# Side-chain substitutions in a minibinder for a YtkA-like protein

The starting design is a 67-residue minibinder with three strands and a helix, and it has no reliably modelled position on its target, a YtkA-like domain-containing protein from Sporosarcina. All structures and binding outcomes here are computed predictions, not laboratory measurements.

Target sequence: MKRFGMLVMSTAMITALAGCGQKEEVPTEAALPEPIEVELTVPEQANANEPVTLTTLVTQGDEKVEDASEVEYEIWEEGKKEDSIHVETTNDKEGIYSAETTFETDGMYHVQVHVTARDMHVMPEKQIQIGESAQHSDGHESAQEGQHNEHSHGAEGLSLHFVQPKDATATAETELMTHAQLEGTALENTQVRYEVIDADKKTKWVDTDETKPGEYTGKYQFPKAGSYQVIIHVENEDIHEHEEYTVEVK

Starting binder: GPRETQDGDEVTIEFPHDGTSYTLEMPVATFDPADGDVEGESEEERRRRLQRLFEQFLELMRRRLSQ

Co-folded model of the target and the binder:
């Protein structure tokens, strides 16, 4: 007695050619100038006295802007902007400008890039935590072997990048998003939750969905204006990490 | 949404981008070169025209950032 089972196993994997930028040109009504775009990249955490690389991509439409007349970092510790320092960049071509700098003391720092190009001045600003934050309130398992806060944020360990919701408004829905990487690769299929603590020390938990590999998004409606602590919890069989951030809600 | 101000000959735009404060400053002349002046236009009419062009520019930026 013969059984003929046929299973088609030939499935061509479709590799997306997206991002190759096929020849596509659409004439536009040029009544308005093209805005420049400035993409500031700053690590969310680093160690004191270790080199930190700052990078900035400057574009205008599809053009990589290689002739910016100014690209310079202004860096200051939280609450000490009058003592800011300025760091010159290297023009790395392809619209990329970079610098390497060090931070001598632990703390929260602001990094603002000043870009002047095409008659526009653009100043994106991000924060970087140097060393362990004194505002970690949960006594992280940082003393545990699973915590790697002394590591560079790269291929060796867990890297968390919380996206600050700059327009958080009371009673409006706010998106909370975190990028998680483990050893330079997107950390997928992991439980990520936000612990939101208001000024009265009341806690709310916000679940996330992984919207892209390593991107964890939650939605929360802050009940009133104020300063909130947002603690990111990352948990799986091998990871138990917490990171604390402040969110200002208007 | 974006916050915009105009102070004399400069326009400042502040809006969210990737969770970071994004600030843009440019001359008002970016939207209204001198050879584009409208004869007989009052200062208030000029301000309204420039405001409309600015709003169109903001919409362009929003579309680009949402891609």
């Amino acid at each position: 007695m013969k059984r003929f089972g046929m299973l088609v196993m030939s499935t061509a994997m479709i590799t997306a050619l997206a991002g190759c930028g096929q020849k596509e040109e659409v004439p536009t009504e040029a009544a308005l100038p093209e805005p420049i775009e400035v993409e500031l990249t700053v690590p969310e955490q680093a160690n004191a006295n270790e080199p930190v690389t700052l990078t900035t991509l400057v574009t205008q439409g599809d053009e990589k802007v290689e002739d910016a007349s100014e690209v310079e970092y202004e860096i200051w510790e939280e609450g000490k902007k009058e003592d800011s320092i300025h760091v010159e960049t290297t023009n790395d071509k392809e619209g990329i400008y970079s610098a390497e700098t060090t931070f001598e003391t632990d703390g929260m720092y602001h990094v603002q890039v000043h870009v002047t190009a095409r008659d526009m001045h653009v100043m994106p600003e991000k924060q970087i935590q140097i060393g362990e934050s004194a505002q970690h309130s949960d006594g992280h398992e940082s003393a545990q072997e699973g915590q790697h806060n002394e590591h560079s944020h790269g291929a060796e360990g867990l890297s968390l990048h919380f996206v600050q919701p700059k327009d958080a408004t009371a009673t409006a829905e706010t998106e909370l998003m975190t990028h998680a990487q483990l050893e330079g690769t997107a950390l997928e299929n992991t439980q990520v939750r936000y612990e939101v603590i208001d000024a009265d020390k009341k806690t709310k938990w916000v679940d996330t969905d992984e919207t892209k590999p390593g991107e964890y998004t939650g939605k929360y409606q802050f009940p009133k204006a104020g300063s909130y602590q947002v603690i990111i919890h990352v948990e799986n069989e091998d990871i138990h990490e917490h990171e604390e951030y402040t969110v200002e809600v208007k | 949404g974006p916050r915009e101000t105009q102070d004399g000959d400069e326009v400042t735009i502040e809006f969210p981008h990737d969770g970071t404060s994004y600030t843009l400053e440019m001359p008002v002349a970016t939207f209204d070169p001198a050879d584009g002046d409208v004869e007989g236009e009052s200062e208030e009419e000029r301000r309204r025209r420039l405001q409309r062009l600015f709003e169109q520019f903001l919409e362009l930026m929003r579309r680009r950032l949402s891609q």

Each variant is made from, and compared with, the parent sequence, meaning the best binder so far.

## Leu65Lys

After Leu65Lys, how well is this binder predicted to bind? Probably less well than before. A hydrophobic side chain near the end of the helix becomes positively charged. Neither version is placed reliably on the target, so contacts cannot explain the loss.

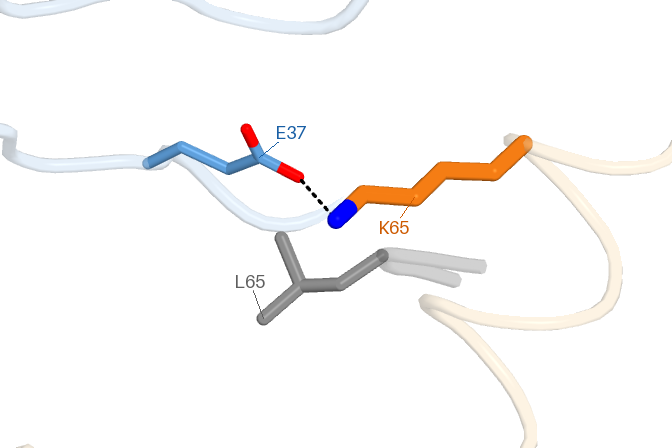
Leu65Lys is shown with target Glu37, with the old side chain gray, the new one orange and the target blue. These views use one predicted model apiece and draw its polar contacts as dashes; the text follows the consensus of the predictions, so the two can differ.

## Glu25Asp

Does Glu25Asp strengthen or weaken the modelled complex? It weakens it. This third-strand residue keeps its negative charge but becomes shorter. Aspartate generally suits strands less well than glutamate, which may matter, although the docking is uncertain for both sequences.

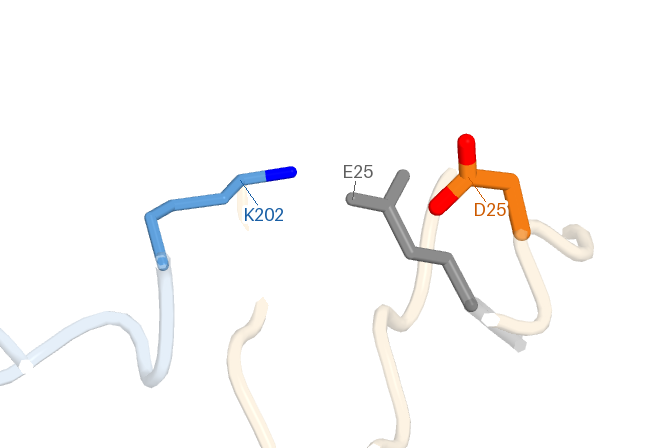
Glu25Asp is shown with target Lys202.

## Thr20Trp/Gln56Trp

Is Thr20Trp/Gln56Trp good or bad for predicted binding? Bad. Bulky aromatic rings replace polar side chains in the third strand and the helix, and the binder still finds no definite seat. Neither substitution can be blamed individually.

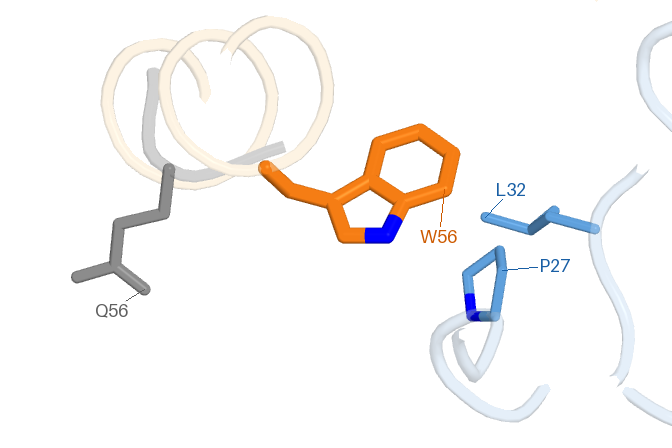
Gln56Trp is shown with target Pro27 and Leu32.

## Tyr22Trp/Leu24Val

Would Tyr22Trp/Leu24Val make this binder worse or better at binding? Worse, by prediction. The third strand receives a larger ring at position 22 and a smaller aliphatic group at 24. There are no dependable contacts to compare, and the starting design remains the parent sequence.

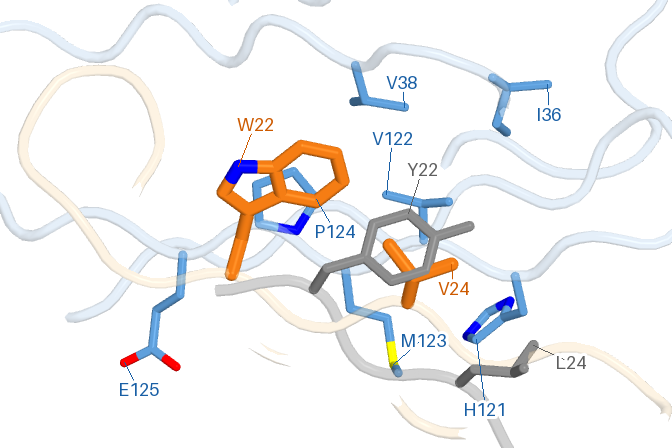
Tyr22Trp/Leu24Val is shown with target Ile36, Val38 and His121 through Glu125.

## Leu24Val

With Leu24Val alone, how well is the binder expected to bind? Probably better than before. It now takes up a defined position, with Val24 against target Val122 and the third strand hydrogen-bonded, backbone to backbone, to a target strand at Met123.

Valine branches close to the backbone and favors strands, so it may support this pairing while fitting better than leucine. The result also identifies Trp22 as the liability in the preceding pair. Leu24Val is carried forward in the parent sequence.

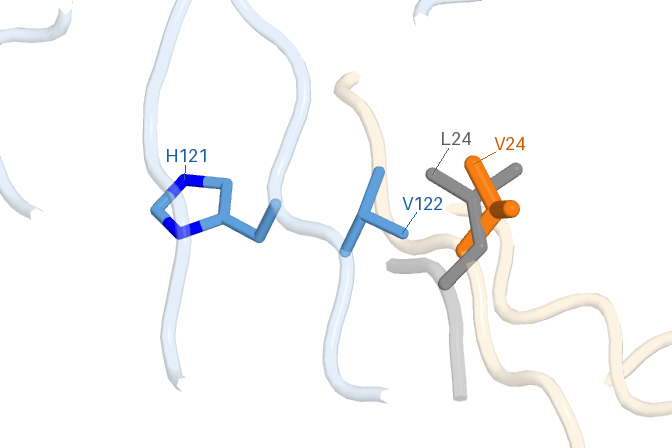
Leu24Val is shown with target His121 and Val122.

## Phe57Asp

Does Phe57Asp strengthen or weaken the predicted complex? It weakens it greatly. In the parent sequence, Phe57 reaches from the helix to rest on target Pro35, whereas the variant has no reliable placement. Aromatic rings pack well against proline, and a short, charged aspartate probably forfeits that packing while being costly to bury.

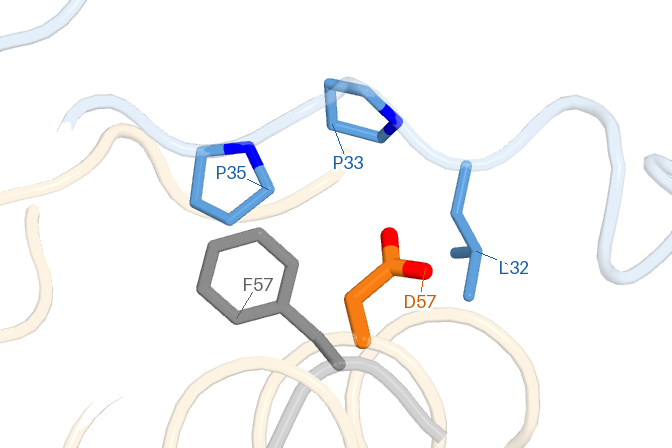
Phe57Asp is shown with target Leu32, Pro33 and Pro35.

## Thr23Leu

Is Thr23Leu good or bad for computed binding? Bad. Both residues form a backbone hydrogen bond with target Met123 and lie against it, although the binder shifts. The contacts therefore leave the loss unexplained. Threonine, branched like valine, may hold the pairing strand in shape better than leucine does.

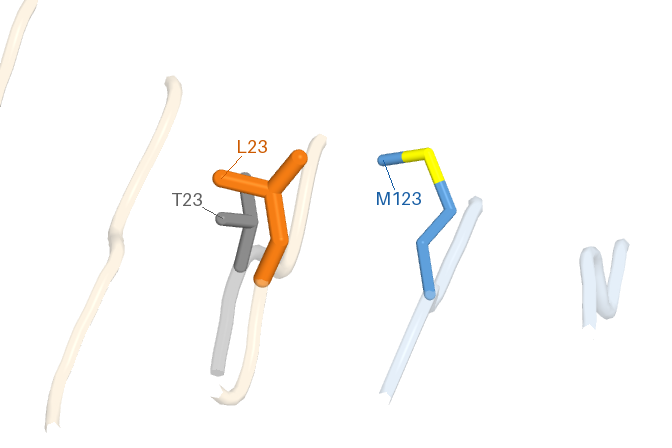
Thr23Leu is shown with target Met123.

## Pro27Trp

Would Pro27Trp make predicted binding worse or better? Far worse. Pro27, at the end of the third strand, sits against target Asp119, and with tryptophan the whole docking becomes uncertain. Proline's rigidity may shape the exit from the strand, or the large indole ring may simply lack room.

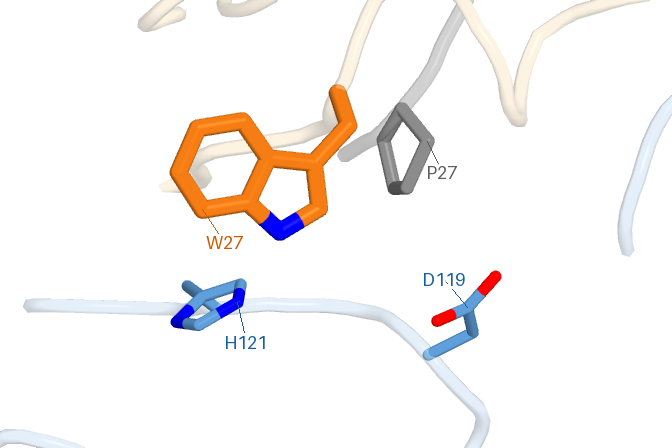
Pro27Trp is shown with target Asp119 and His121.

## Glu14Gln

After Glu14Gln, how well is the binder predicted to bind? About as well as before. Glu14, in the second strand, has no lasting target contact. Glutamine hydrogen-bonds to target Glu243 and Tyr245 and leans on the tyrosine, but the binder shifts and its Pro27 leaves target Asp119. The gain and loss may cancel, and the substitution is not kept.

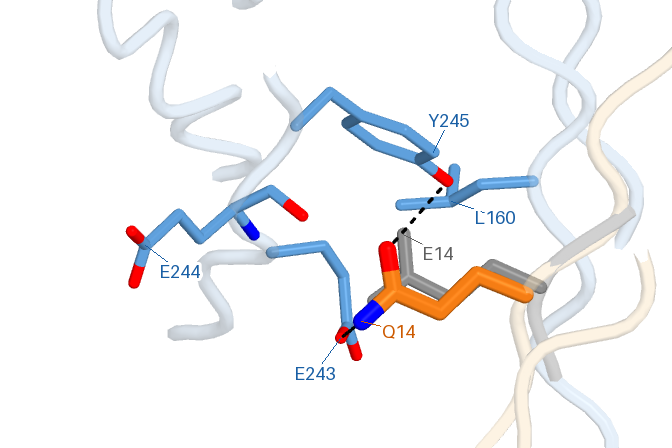
Glu14Gln is shown with target Leu160, Glu243, Glu244 and Tyr245.

## Glu4Ile

Does Glu4Ile strengthen or weaken the modelled complex? It strengthens it greatly. Neither side chain at this first-strand position touches the target consistently, so the effect appears indirect. The binder shifts: its loop residue Thr30 trades a hydrogen bond to target Asp119 for packing against target Pro33, and its Phe31 settles onto target Leu32 and Pro33.

Isoleucine may stabilize the binder's sheet, and removing a negative charge may ease the approach to an acidic target. Glu4Ile joins Leu24Val in the parent sequence.

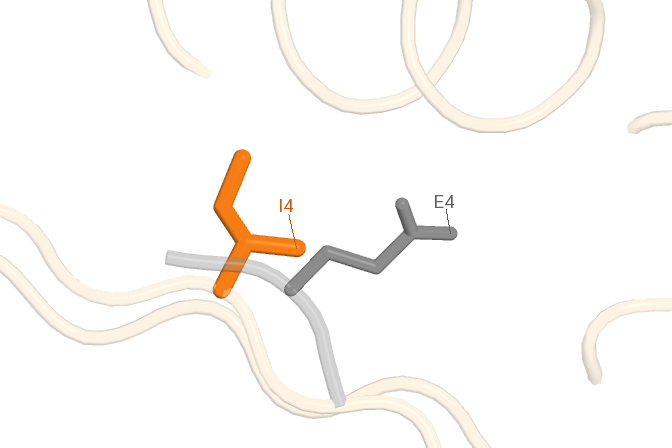
Glu4Ile is shown with no target residue near enough to draw.

## Thr30Leu/Gln51Phe

Is Thr30Leu/Gln51Phe good or bad for predicted binding? Good. Leu30 keeps threonine's contact with target Pro33 and also reaches target Asp119 and Met120. On the helix, where Gln51 has no regular partner, Phe51 lies against target His240 and His242. As the binder shifts, its Asp18 loses a salt bridge to target Lys126, and its Thr20 exchanges packing and a hydrogen bond at target Glu125 for contact with target Pro124.

The added nonpolar and aromatic packing plausibly outweighs the lost polar bonds, though neither substitution can take the credit alone. Both enter the parent sequence.

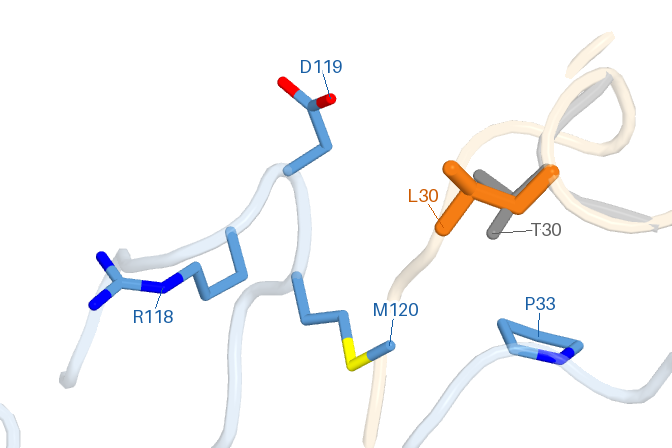
Thr30Leu is shown with target Pro33, Arg118, Asp119 and Met120.

## Glu55Asp

Would Glu55Asp make computed binding worse or better? Neither. On the helix, Glu55 touches target His242 but also sits near the like charge of target Glu195. The shorter aspartate withdraws from both, so reduced repulsion may offset lost packing. The parent sequence keeps glutamate.

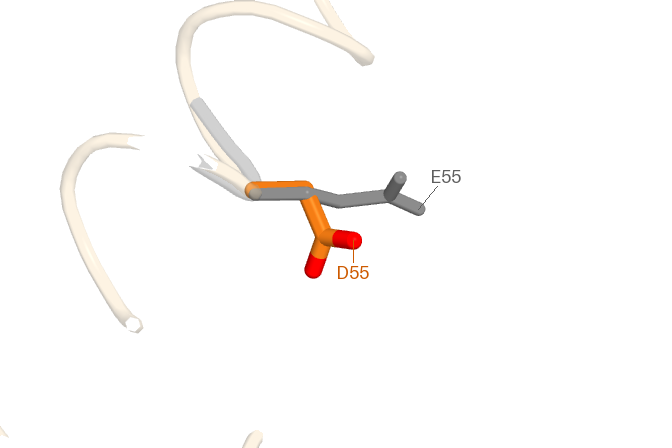
Glu55Asp is shown with no target residue close enough to include.

## Arg3Asn

After Arg3Asn, how well is the binder expected to bind? Probably about as well as before. Arg3, in the first strand, forms a salt bridge with target Glu241; asparagine makes no persistent contact, and the binder moves. The bridge may be worth little because water competes for both charges. Arg3 stays.

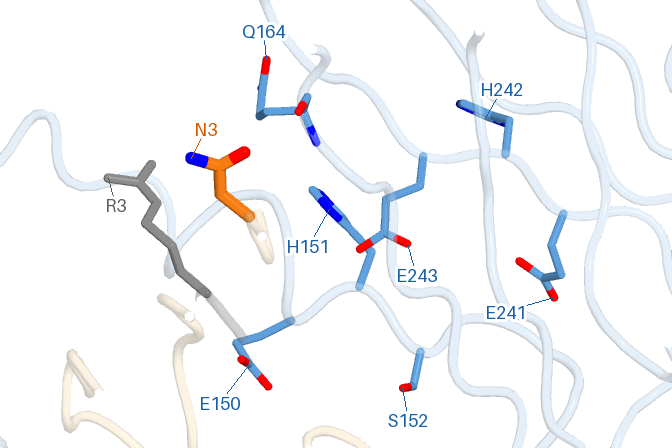
Arg3Asn is shown with target residues including His151, Glu241, His242 and Glu243.

## Asp32Ala

Does Asp32Ala strengthen or weaken the predicted complex? It does neither. This binder loop position has no stable target contact with either side chain, and the substitution is set aside. Removing a negative charge is apparently not enough in itself, even against an acidic target.

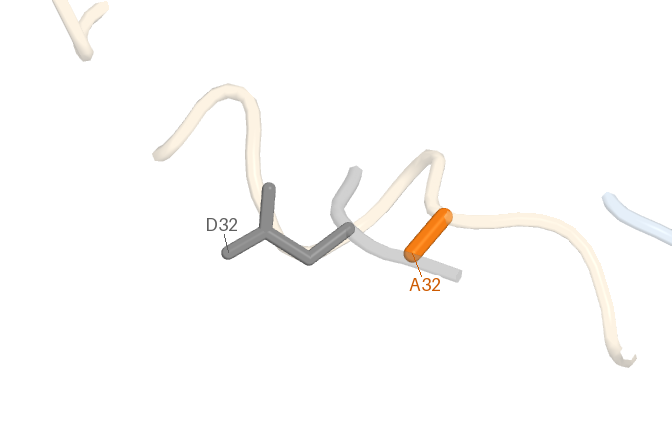
Asp32Ala is shown with no target residue in drawing range.

## Gly1Gln

Is Gly1Gln good or bad for modelled binding? Neither good nor bad. The binder's position changes, but its first residue engages the target steadily in neither form. A chain end probably has the freedom to accommodate an extra polar side chain. Gly1 is retained.

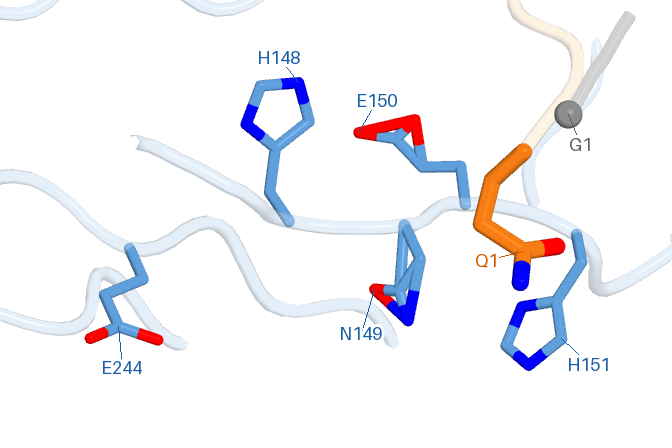
Gly1Gln is shown with target His148 through His151 and Glu244.

## Glu44Asp

Would Glu44Asp make this binder worse or better? Predicted binding stays about the same. Neither acid at this helix position holds on to the target. Elsewhere, binder Arg3 gains contact with target Glu243, without evident benefit, and the parent sequence is unchanged.

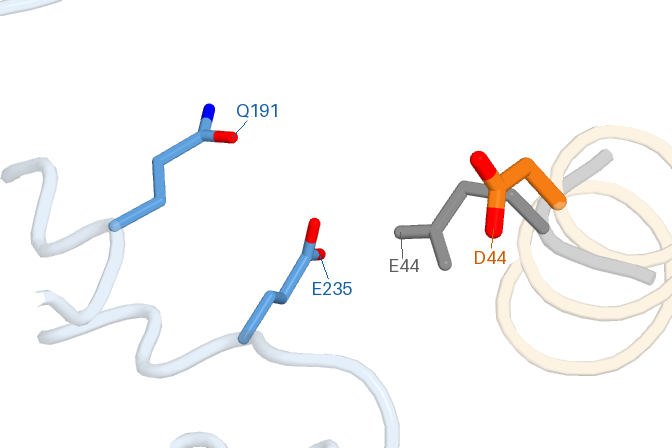
Glu44Asp is shown with target Gln191 and Glu235.

## Gln6Tyr

After Gln6Tyr, how well is the binder predicted to bind? Much as before. Gln6, in the first strand, only grazes target Asp238 and His240, and tyrosine finds no lasting partner as the binder shifts. There seems to be little to lose here and nothing gained from the ring, so Gln6 remains.

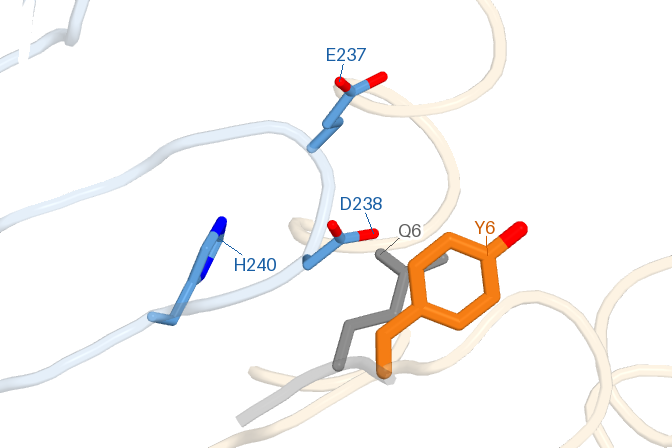
Gln6Tyr is shown with target Glu237, Asp238 and His240.

## Tyr22Lys

Does Tyr22Lys strengthen or weaken the computed complex? It weakens it greatly. Tyr22 hydrogen-bonds to the backbone of target Val38 and rests against target Pro124; with lysine, the binder can no longer be placed with confidence. Since tryptophan also fares poorly here, the site probably depends on tyrosine's particular combination of ring size and hydroxyl group. Tyr22 stays.

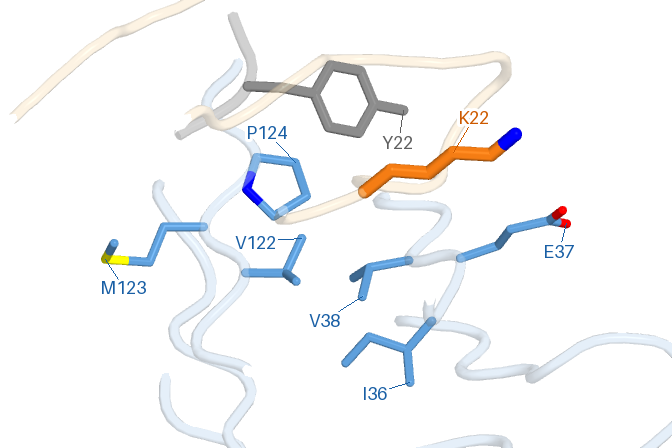
Tyr22Lys is shown with target Ile36 through Val38 and Val122 through Pro124.

## The best design and what the target favors

The best design overall carries Glu4Ile/Leu24Val/Thr30Leu/Gln51Phe. It is predicted to bind far better than the starting design, and its interface is modelled with confidence.

Final binder: GPRITQDGDEVTIEFPHDGTSYTVEMPVALFDPADGDVEGESEEERRRRLFRLFEQFLELMRRRLSQ

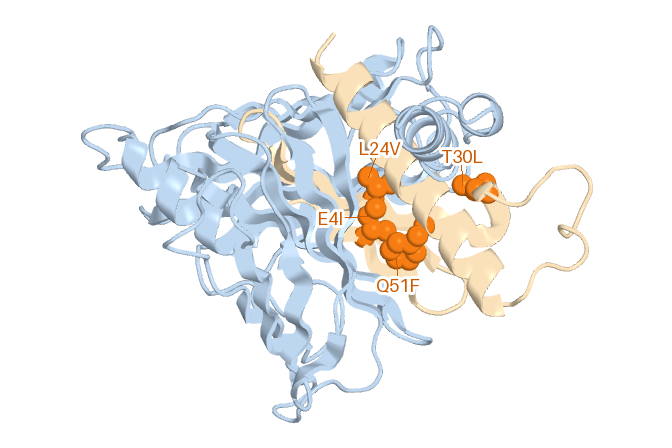
The final complex is shown with the target pale blue, the binder pale orange and the side chains of Glu4Ile/Leu24Val/Thr30Leu/Gln51Phe as orange spheres.

The predictions favor a binder built around strand pairing, with the backbones of its Ser21, Thr23 and Glu25 bonded to target Glu125, Met123 and His121, respectively. Along this binder strand, the preferred side chains are tyrosine at 22, small β-branched residues at 23 and 24, and proline at 27. In the first strand, isoleucine is strongly preferred to glutamate at position 4, and in the final complex it touches target His242.

They also favor nonpolar packing around the paired strands. Binder Leu30, Phe31 and Phe57 together cover the target patch formed by Leu32, Pro33, Pro35 and Met120, supported by binder Leu53, Leu60 and Met61. Binder Phe51, tested only together with Leu30, offers a ring to target His240 and His242. Binder Arg64 adds salt bridges to target Glu34 and Glu37, although no variant tests their value.

The changes to avoid most, by these predictions, are a charged residue in place of the ring at binder position 22 or 57 and a bulky one at 27. Tryptophan at 22 and leucine at 23 or 24 are also disfavored. The substitutions tried at 1, 3, 6, 14, 32, 44 and 55 make little difference, which suggests that a well-shaped pairing strand and close hydrophobic packing matter more to this target than peripheral polar contacts.